A nanobody against bacterial DNA topoisomerase I

The surface that the nanobody covered on bacterial DNA topoisomerase I was mostly loop, with some strand, and mixed aromatic and aliphatic side chains with charged ones. None of these binders was made or assayed; all structures and binding effects were computed.

Target sequence: MIKMGRYGKFMACSNFPDCRNTKAIVKSIGVTCPKCKEGEVVERKSKKNRIFYGCSKYPECDFISWDKPIGRDCPKCDHFLVENKKGKTTQVVCSNCDYKEEAQK

Starting binder: QVQLQESGGGLVQAGGSLRLSCVASGRIDDDNDMVWFRQAPGKERKFVAAILGERLRYAESVKGRFTISRDNAKNTVHLQMNSLKPEDTAVYYCHSLDFDSLTFYWGKGTQVTVSS

Computed backbone of the complex, before any changes:
């Protein structure tokens, strides 16, 4: 059975055909690509082990971001919203402008 | 700072071949993505071929005719274009994504013109 964690794609594998295969799953975060609206946002790693986010349809779609998109657009400028995790707090902020939302947790 | 320089374009008759090269000035690691795009006049830029890590991808319109390859010793990517058709006429651009800076690099392009 394949189960992705709480922050990415969640899959429950059936017994058919073979549920013991635990590889080859794209590391989707469960968010539609903000640029093309067709692909999924996937997590990738730089060679310095820093996480970044890109479109599953690259290179046809060149969406890329250091920050994790949340699946909503900014109400002020139409750019996408991201998580901003600094220290112990998480904010939702715009990827382009100074819009931000209050921290929830 | 990385710069990409394409070469090898030109005028060729249909059915002919060309070999494009893209030389990177500056540091590009072996695992960066390297991509060829093309743009015909008045059209959108379109994907042609890519090296994505160890995987190769081709646009359907060029499969079997074009081959992308990398020469890491020379920091160079090639596009071998065989059985060229007039619809392959375009400016061909080299494109790379640098994973360390999340920066896209584009060359200035090289013109390929295929006459019927």
């Amino acid at each position: 059975m394949i189960k992705m964690g709480r922050y990415g794609k969640f899959m429950a594998c059936s017994n058919f055909p073979d549920c013991r295969n635990t590889k080859a799953i794209v590391k989707s975060i469960g968010v539609t690509c903000p640029k093309c609206k067709e692909g999924e946002v996937v997590e990738r790693k730089s060679k310095k082990n820093r996480i970044f986010y890109g479109c599953s349809k690259y290179p046809e779609c060149d969406f890329i971001s250091w920050d994790k998109p949340i699946g909503r657009d900014c109400p002020k400028c139409d750019h996408f919203l991201v998580e901003n995790k600094k220290g112990k707090t998480t904010q939702v902020v715009c990827s382009n402008c100074d819009y931000k939302e209050e921290a929830q947790k | 700072q990385v710069q990409l320089q394409e070469s090898g374009g030109g005028l060729v008759q249909a059915g002919g071949s060309l070999r494009l090269s893209c030389v990177a000035s500056g540091r590009i690691d072996d695992d960066n993505d390297m991509v060829w795009f093309r743009q015909a006049p008045g059209k959108e830029r379109k994907f042609v071929a890519a090296i994505l890590g160890e995987r190769l991808r081709y646009a359907e319109s060029v499969k079997g005719r074009f081959t992308i390859s990398r020469d890491n010793a020379k920091n160079t990517v090639h596009l071998q274009m065989n059985s060229l058709k007039p619809e392959d006429t375009a400016v061909y651009y080299c494109h790379s994504l640098d994973f360390d800076s999340l920066t896209f690099y584009w060359g200035k392009g090289t013109q390929v013109t295929v006459s019927s």

Residues are numbered sequentially along each chain, not by an antibody scheme. At the start, the binder's CDR1, CDR2 and framework gathered around target Tyr58, Pro59 and Glu60, while CDR3 reached target Phe52 and the stretch from Asp62 to Trp66. Each design was built on the best one so far, called the parent.

Design 1. After replacing binder Asp31 with Thr, Leu52 with Met and Leu102 with Ile, the predicted hold on the target was looser than the parent's. Asp31 (CDR1) had grazed target Lys47, Leu52 (CDR2) had rested on target Tyr58, and Leu102 (CDR3) had fitted against target Phe52, Ile64, Ser65 and Trp66. Isoleucine branches nearer the backbone and may have fitted less well, but no reliable structure emerged to show this.

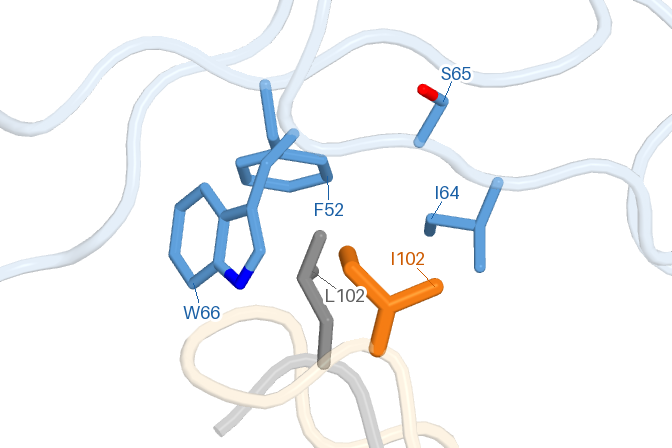
Leu102 to Ile, laid onto the parent's pose, with the old side chain gray, the new one orange and target Phe52, Ile64, Ser65 and Trp66 blue. In every panel, a dashed line is a polar contact in that particular model; the text counts only contacts that most of the models share.

Design 2. Binder Asp33 to Pro and Arg57 to Ile: predicted binding fell below the parent's. Asp33 (CDR1) had formed a salt bridge with target Arg44 and touched target Tyr58. Arg57 (CDR2) had paired with target Glu60 and hydrogen-bonded to the backbone of Tyr58. Neither new side chain could supply those polar bonds, and the binder's position became uncertain.

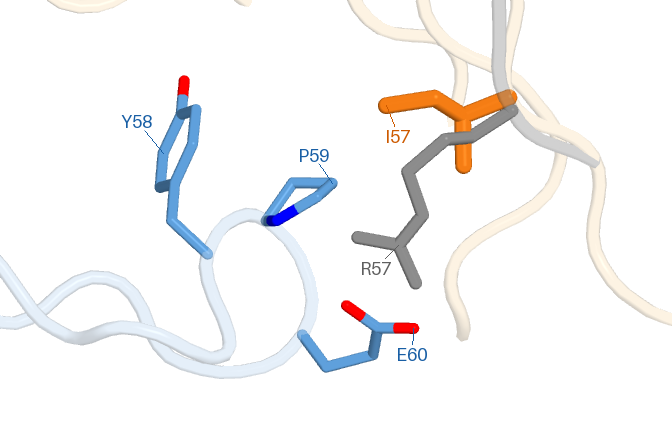
Arg57 to Ile, laid onto the parent's pose, with target Tyr58, Pro59 and Glu60.

Design 3. Binder Arg57 to Leu, on its own, probably left binding less tight than the parent's. No dependable pose was found. Leucine has neither a charge nor a side-chain hydrogen-bond donor, so this parent presumably relied on the arginine's bonds to target Glu60 and Tyr58.

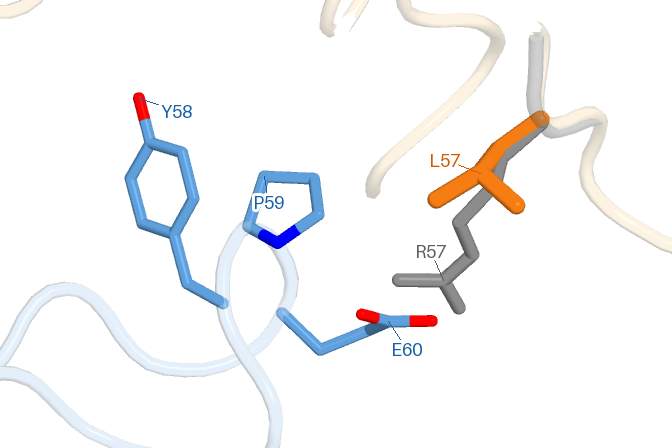
Arg57 to Leu, laid onto the parent's pose, with target Tyr58, Pro59 and Glu60.

Design 4. With binder Asp29 to Glu, Asp33 to Lys and Arg57 to Lys, the modelled grip was looser than the parent's. Asp29 (CDR1) had made no lasting contact. Lys57 kept the charge that had paired with target Glu60, but Lys33 reversed the one facing target Arg44. Repulsion was plausible, though the complex could not be modelled reliably.

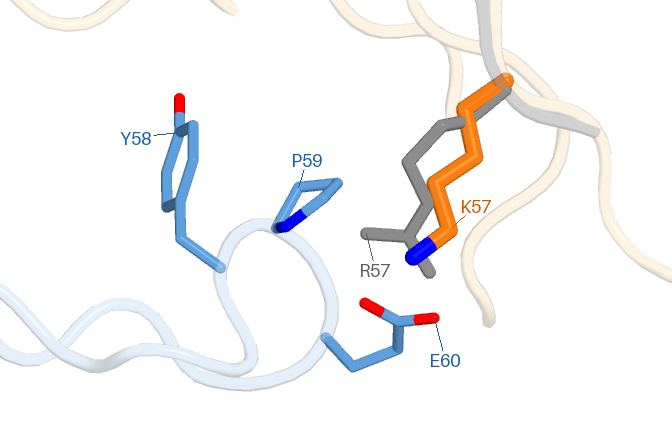
Arg57 to Lys, laid onto the parent's pose, with target Tyr58, Pro59 and Glu60.

Design 5. Binder Asp33 to Pro and Leu97 to Met: computed binding went down against the parent. Proline again removed the charge partnering target Arg44, while methionine kept a hydrophobic side chain where Leu97 (CDR3) had met target Ile64. With no clear pose, their effects could not be separated.

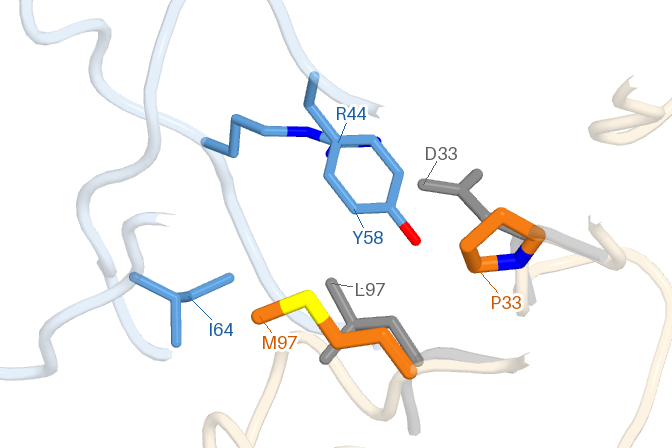
Leu97 to Met and Asp33 to Pro, laid onto the parent's pose, with target Arg44, Tyr58 and Ile64.

Design 6. Binder Leu97 to Arg and Asp100 to Glu were expected to leave binding weaker than the parent's. Asp100 (CDR3) had lain against target Lys48, and glutamate merely lengthened it. Placing a charge where Leu97 had touched the nonpolar target Ile64 seemed the likelier cost, but the placement of the binder was unresolved.

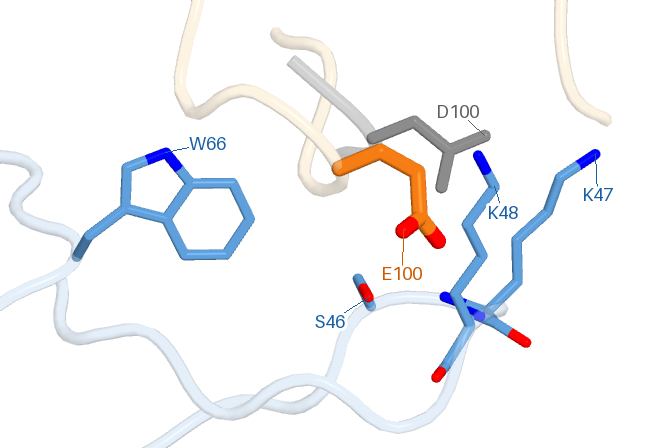
Asp100 to Glu, laid onto the parent's pose, with target Ser46, Lys47, Lys48 and Trp66.

Design 7. After binder Asp33 to Ile, Asp100 to Asn and Phe104 to Tyr, the predicted hold was far looser than the parent's. Negative charges were removed beside target Arg44 and Lys48, and a hydroxyl was added to the CDR3 ring that had covered target Tyr58, Asp62 and Ile64. No trustworthy structure showed which mattered most.

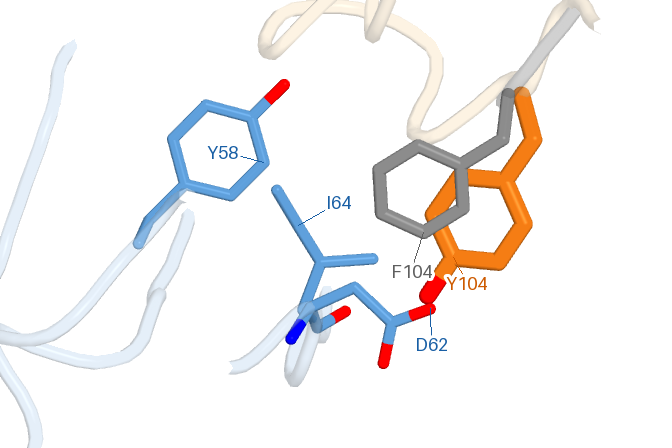
Phe104 to Tyr, laid onto the parent's pose, with target Tyr58, Asp62 and Ile64.

Design 8. Binder Leu97 to Ala and Leu102 to Val: predicted binding dropped relative to the parent. Both leucines had touched target Ile64, and Leu102 had also reached target Phe52 and Trp66. Shortening them may have left that hydrophobic patch poorly covered, although the pose was again uncertain. The starting binder remained the parent.

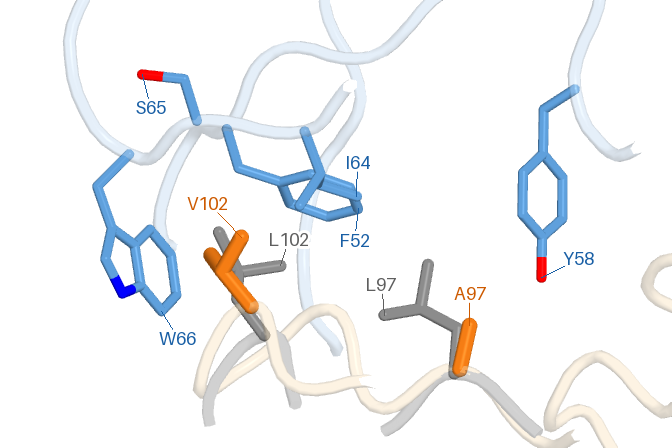
Leu102 to Val and Leu97 to Ala, laid onto the parent's pose, with target Phe52, Tyr58, Ile64, Ser65 and Trp66.

Design 9. Binder Asp30 to Pro, Glu54 to Thr and Phe99 to His probably left binding tighter than the parent's. Positions 30 (CDR1) and 54 (CDR2) made no persistent contact before or after. In CDR3, His99 kept the phenylalanine's packing against target Ser46 and Phe52 and added a hydrogen bond to target Arg44. A polar ring may have suited this mixed surface, though it was not tested alone. All three replacements were carried forward.

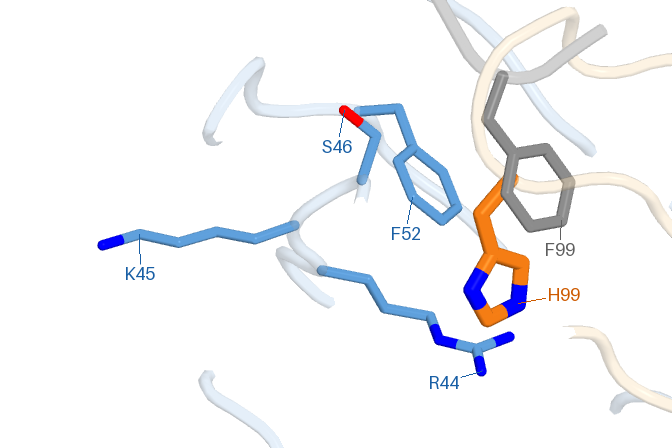
Phe99 to His, with target Arg44, Lys45, Ser46 and Phe52.

Design 10. After binder Thr103 to Glu, the modelled hold was about as tight as the new parent's. Neither side chain at this CDR3 position engaged the target steadily, so the added charge apparently had little to act on. It was not kept.

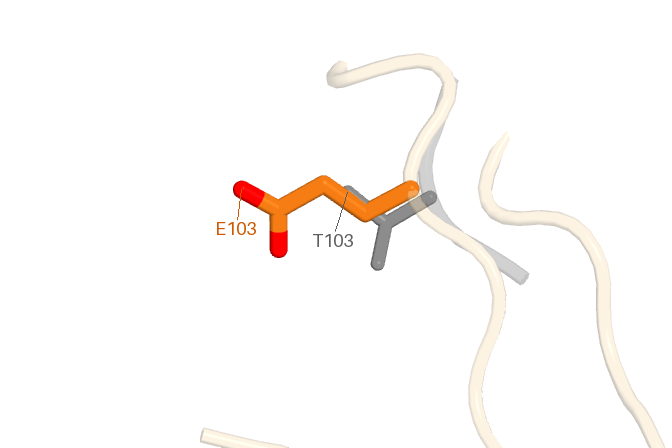
Thr103 to Glu, with no target residue near enough to be drawn.

Design 11. Binder Leu52 to Met, Arg55 to Lys and Leu102 to Arg: computed binding fell far below the parent's. Leu52 had touched target Tyr58, and Arg55 (CDR2) target Ala24. The harshest chemical change put a charge where Leu102 had nestled among target Phe52, Ile64 and Trp66. It was a reasonable suspect, but no credible pose confirmed it.

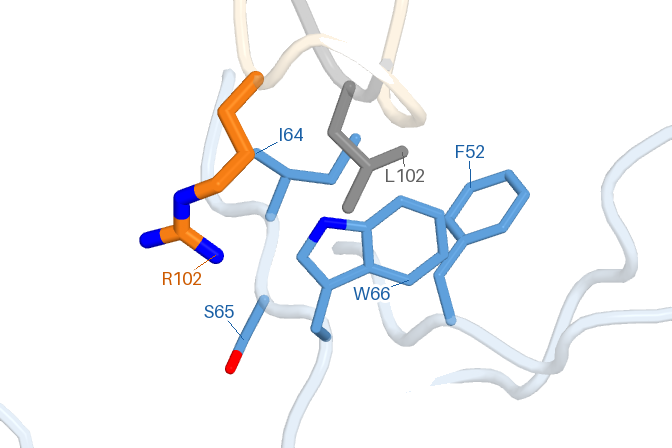
Leu102 to Arg, laid onto the parent's pose, with target Phe52, Ile64, Ser65 and Trp66.

Design 12. Binder Arg57 to Leu and Phe104 to Lys were predicted to leave binding tighter than the parent's. In this parent Arg57 no longer held a steady contact, and Leu57 gained packing on target Pro59. Phe104 had lain on target Asp62 and Ile64; Lys104 instead formed a salt bridge with Asp62 and a hydrogen bond to its backbone, despite the like charge of target Lys35 nearby. The binder shifted, and its Asp33 traded the salt bridge with target Arg44 for a hydrogen bond to target Tyr58, while its His95 lost one to that tyrosine. Unlike in design 3, the arginine apparently had little to lose. Both replacements entered the parent, and neither could be credited alone.

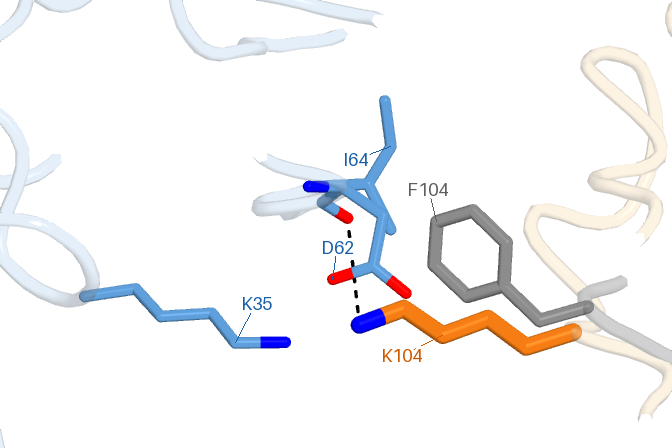
Phe104 to Lys, with the old binder laid onto the new pose, beside target Lys35, Asp62 and Ile64.

Design 13. With binder Asp33 to Phe, Leu57 to Asn and Leu97 to Gly, the predicted grip was much looser than the parent's. Phe33 lay on target Tyr58 and Pro59 but lacked the aspartate's hydrogen bond. Asn57 exchanged packing on Pro59 for a hydrogen bond to target Glu60, and Gly97 lost target Ile64, only brushing Tyr58. The pose moved, and its new polar contacts seemingly did not repay the losses.

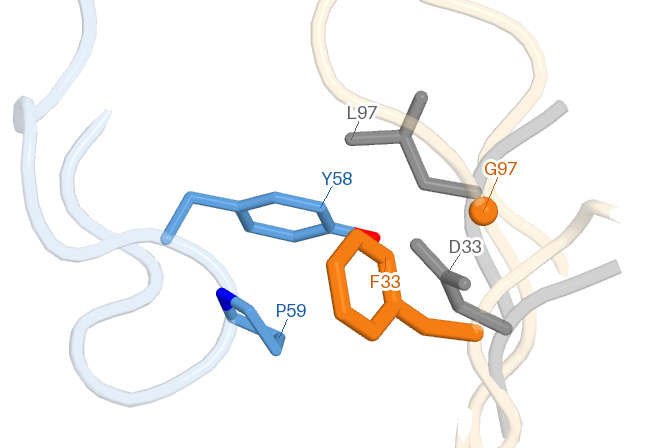
Asp33 to Phe and Leu97 to Gly, with the old binder laid onto the new pose, beside target Tyr58 and Pro59.

Design 14. Binder Leu97 to Tyr: modelled binding went down against the parent. The ring kept contact with target Ile64 and also reached target Tyr58, but binder His99 lost its own contact with Tyr58. The bulkier side chain may have crowded its neighbour.

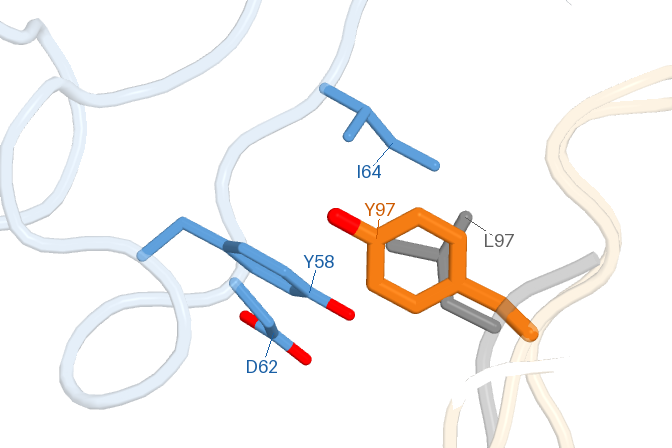
Leu97 to Tyr, with target Tyr58, Asp62 and Ile64.

Design 15. Binder Asp29 to Pro and Leu97 to Phe probably left binding far weaker than the parent's. Pro29 gave up a salt bridge that Asp29 made with target Lys47 in this parent. Phe97 touched target Tyr58 as well as Ile64, while binder Phe37, His95 and His99 lost their packing on target Glu60, Asp62 and Phe52, respectively. Again, a ring at 97 seemed to disturb the surrounding fit.

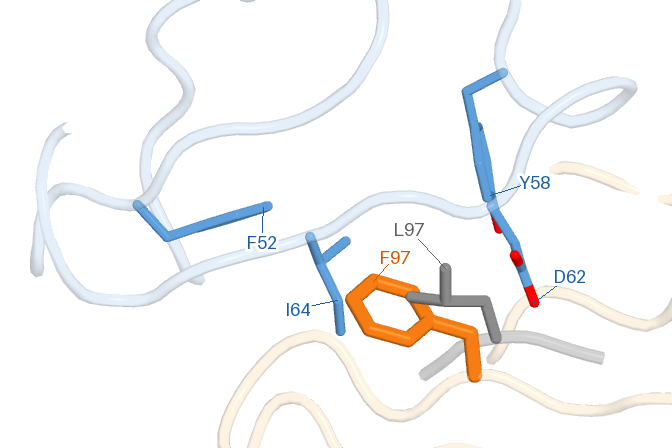
Leu97 to Phe, with target Phe52, Tyr58, Asp62 and Ile64.

Design 16. After binder Leu97 to Met, Ser101 to Arg and Thr103 to Glu, the computed hold roughly matched the parent's. In a shifted pose, Met97 spread from target Ile64 to Tyr58 and Asp62. Arg101 (CDR3), like the serine, only skimmed target Trp66, and Glu103 skimmed Ile64. Flexible methionine appeared tolerable here, but nothing was carried forward.

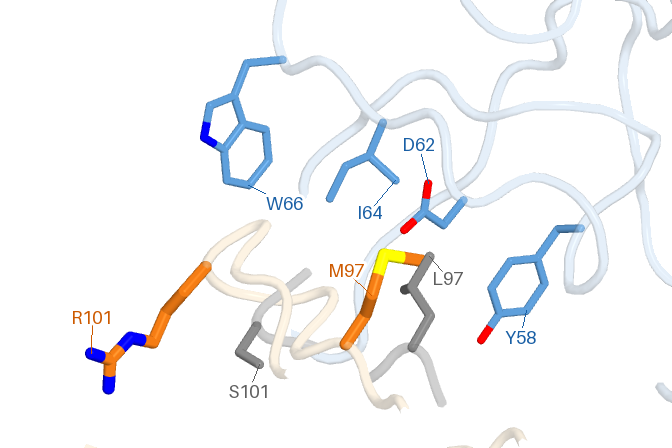
Leu97 to Met and Ser101 to Arg, with target Tyr58, Asp62, Ile64 and Trp66.

Design 17. Binder Asp29 to Pro alone: predicted binding rose above the parent's. The salt bridge with target Lys47 disappeared and no steady contact replaced it, so the contacts did not explain the gain. Proline may have stiffened CDR1. The result pointed to Phe97 as the likely liability in design 15, and Pro29 joined the parent.

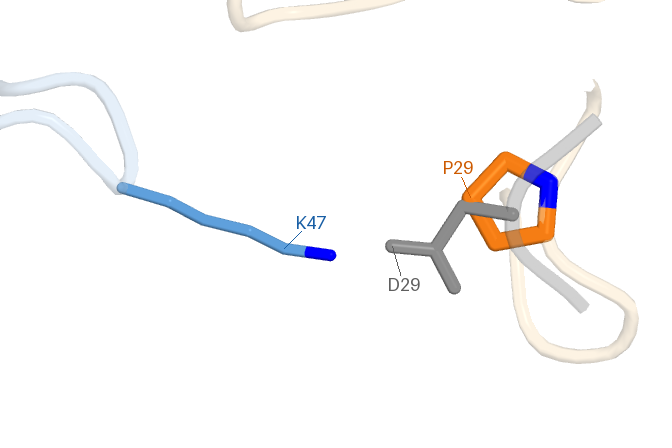
Asp29 to Pro, with target Lys47.

Design 18. Binder Asp33 to Ile, Leu57 to Trp and Leu102 to Val were expected to leave binding much weaker than the parent's. Ile33 still touched target Tyr58 but lost the hydrogen bond, and Val102 lost target Ser65. As the pose changed, Ile33 and Trp57 met target Pro17, while binder Ala50, Leu52 and position 57 all left target Pro59. Abandoning that CDR2 packing probably contributed.

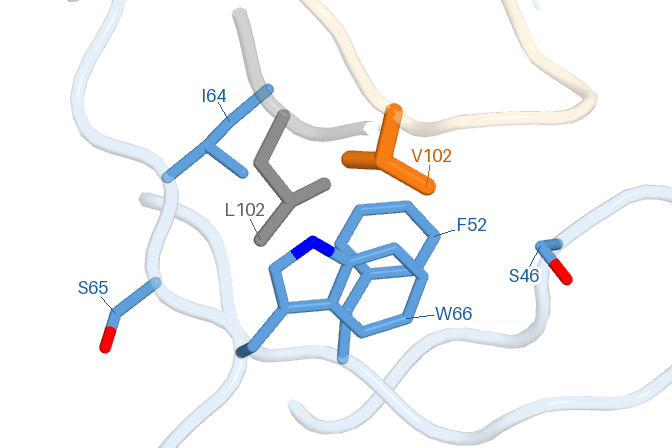
Leu102 to Val, with target Ser46, Phe52, Ile64, Ser65 and Trp66.

Design 19. After binder Leu52 to Asp, Ser101 to Asp and Leu102 to Ile, the predicted hold was far looser than the parent's. Leu52 had covered target Tyr58 and Pro59, a poor setting for a carboxylate. Ser101 had only grazed target Trp66, and Leu102 had fitted the patch around it. Without a reliable pose, the cause stayed uncertain.

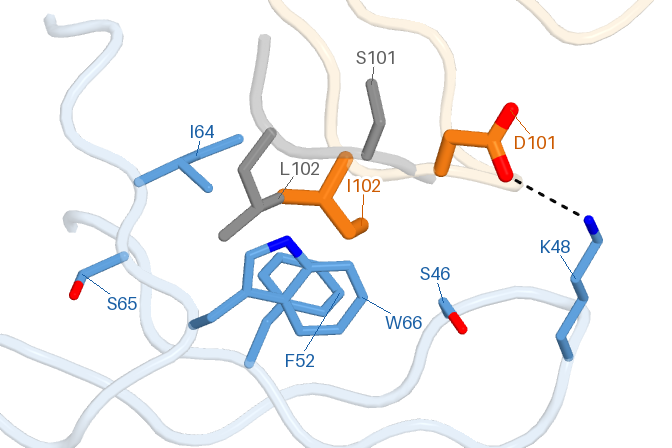
Leu102 to Ile and Ser101 to Asp, laid onto the parent's pose, with target Ser46, Lys48, Phe52, Ile64, Ser65 and Trp66.

Design 17 was the best overall, carrying Asp29 to Pro, Asp30 to Pro, Glu54 to Thr, Arg57 to Leu, Phe99 to His and Phe104 to Lys. It was predicted to bind far better than the starting binder, with moderate confidence in the modelled interface.

Final binder: QVQLQESGGGLVQAGGSLRLSCVASGRIPPDNDMVWFRQAPGKERKFVAAILGTRLLYAESVKGRFTISRDNAKNTVHLQMNSLKPEDTAVYYCHSLDHDSLTKYWGKGTQVTVSS

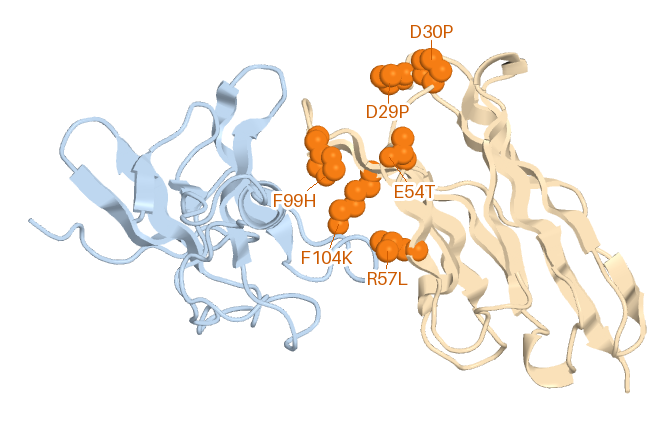
The final complex, with the target pale blue, the binder pale orange and the side chains that differ from the start as orange spheres.

The predictions favored nonpolar cover for target Tyr58, Pro59 and Glu60, supplied by binder Val35, Phe37, Phe47, Ala50, Leu52 and Leu57, with binder Asp33 hydrogen-bonding to the tyrosine. On the patch around target Phe52, Ile64 and Trp66, they favored leucines at binder positions 97 and 102, with His99 against target Phe52 and Tyr58. Polar partners completed the interface: binder Lys104 and His95 for target Asp62, and binder Asp100 for the backbone of target Lys47 and Lys48. Proline was favored at binder position 29, away from steady contact.

The predictions argued against an aromatic ring at binder position 97, and probably against a very small or charged residue there. Every design that replaced binder Asp33, Leu52 or Leu102 also fared worse, though always with other replacements present. Binder position 57 depended on context: arginine was favored while it bonded to the target, and leucine succeeded, alongside Lys104, after those bonds had lapsed.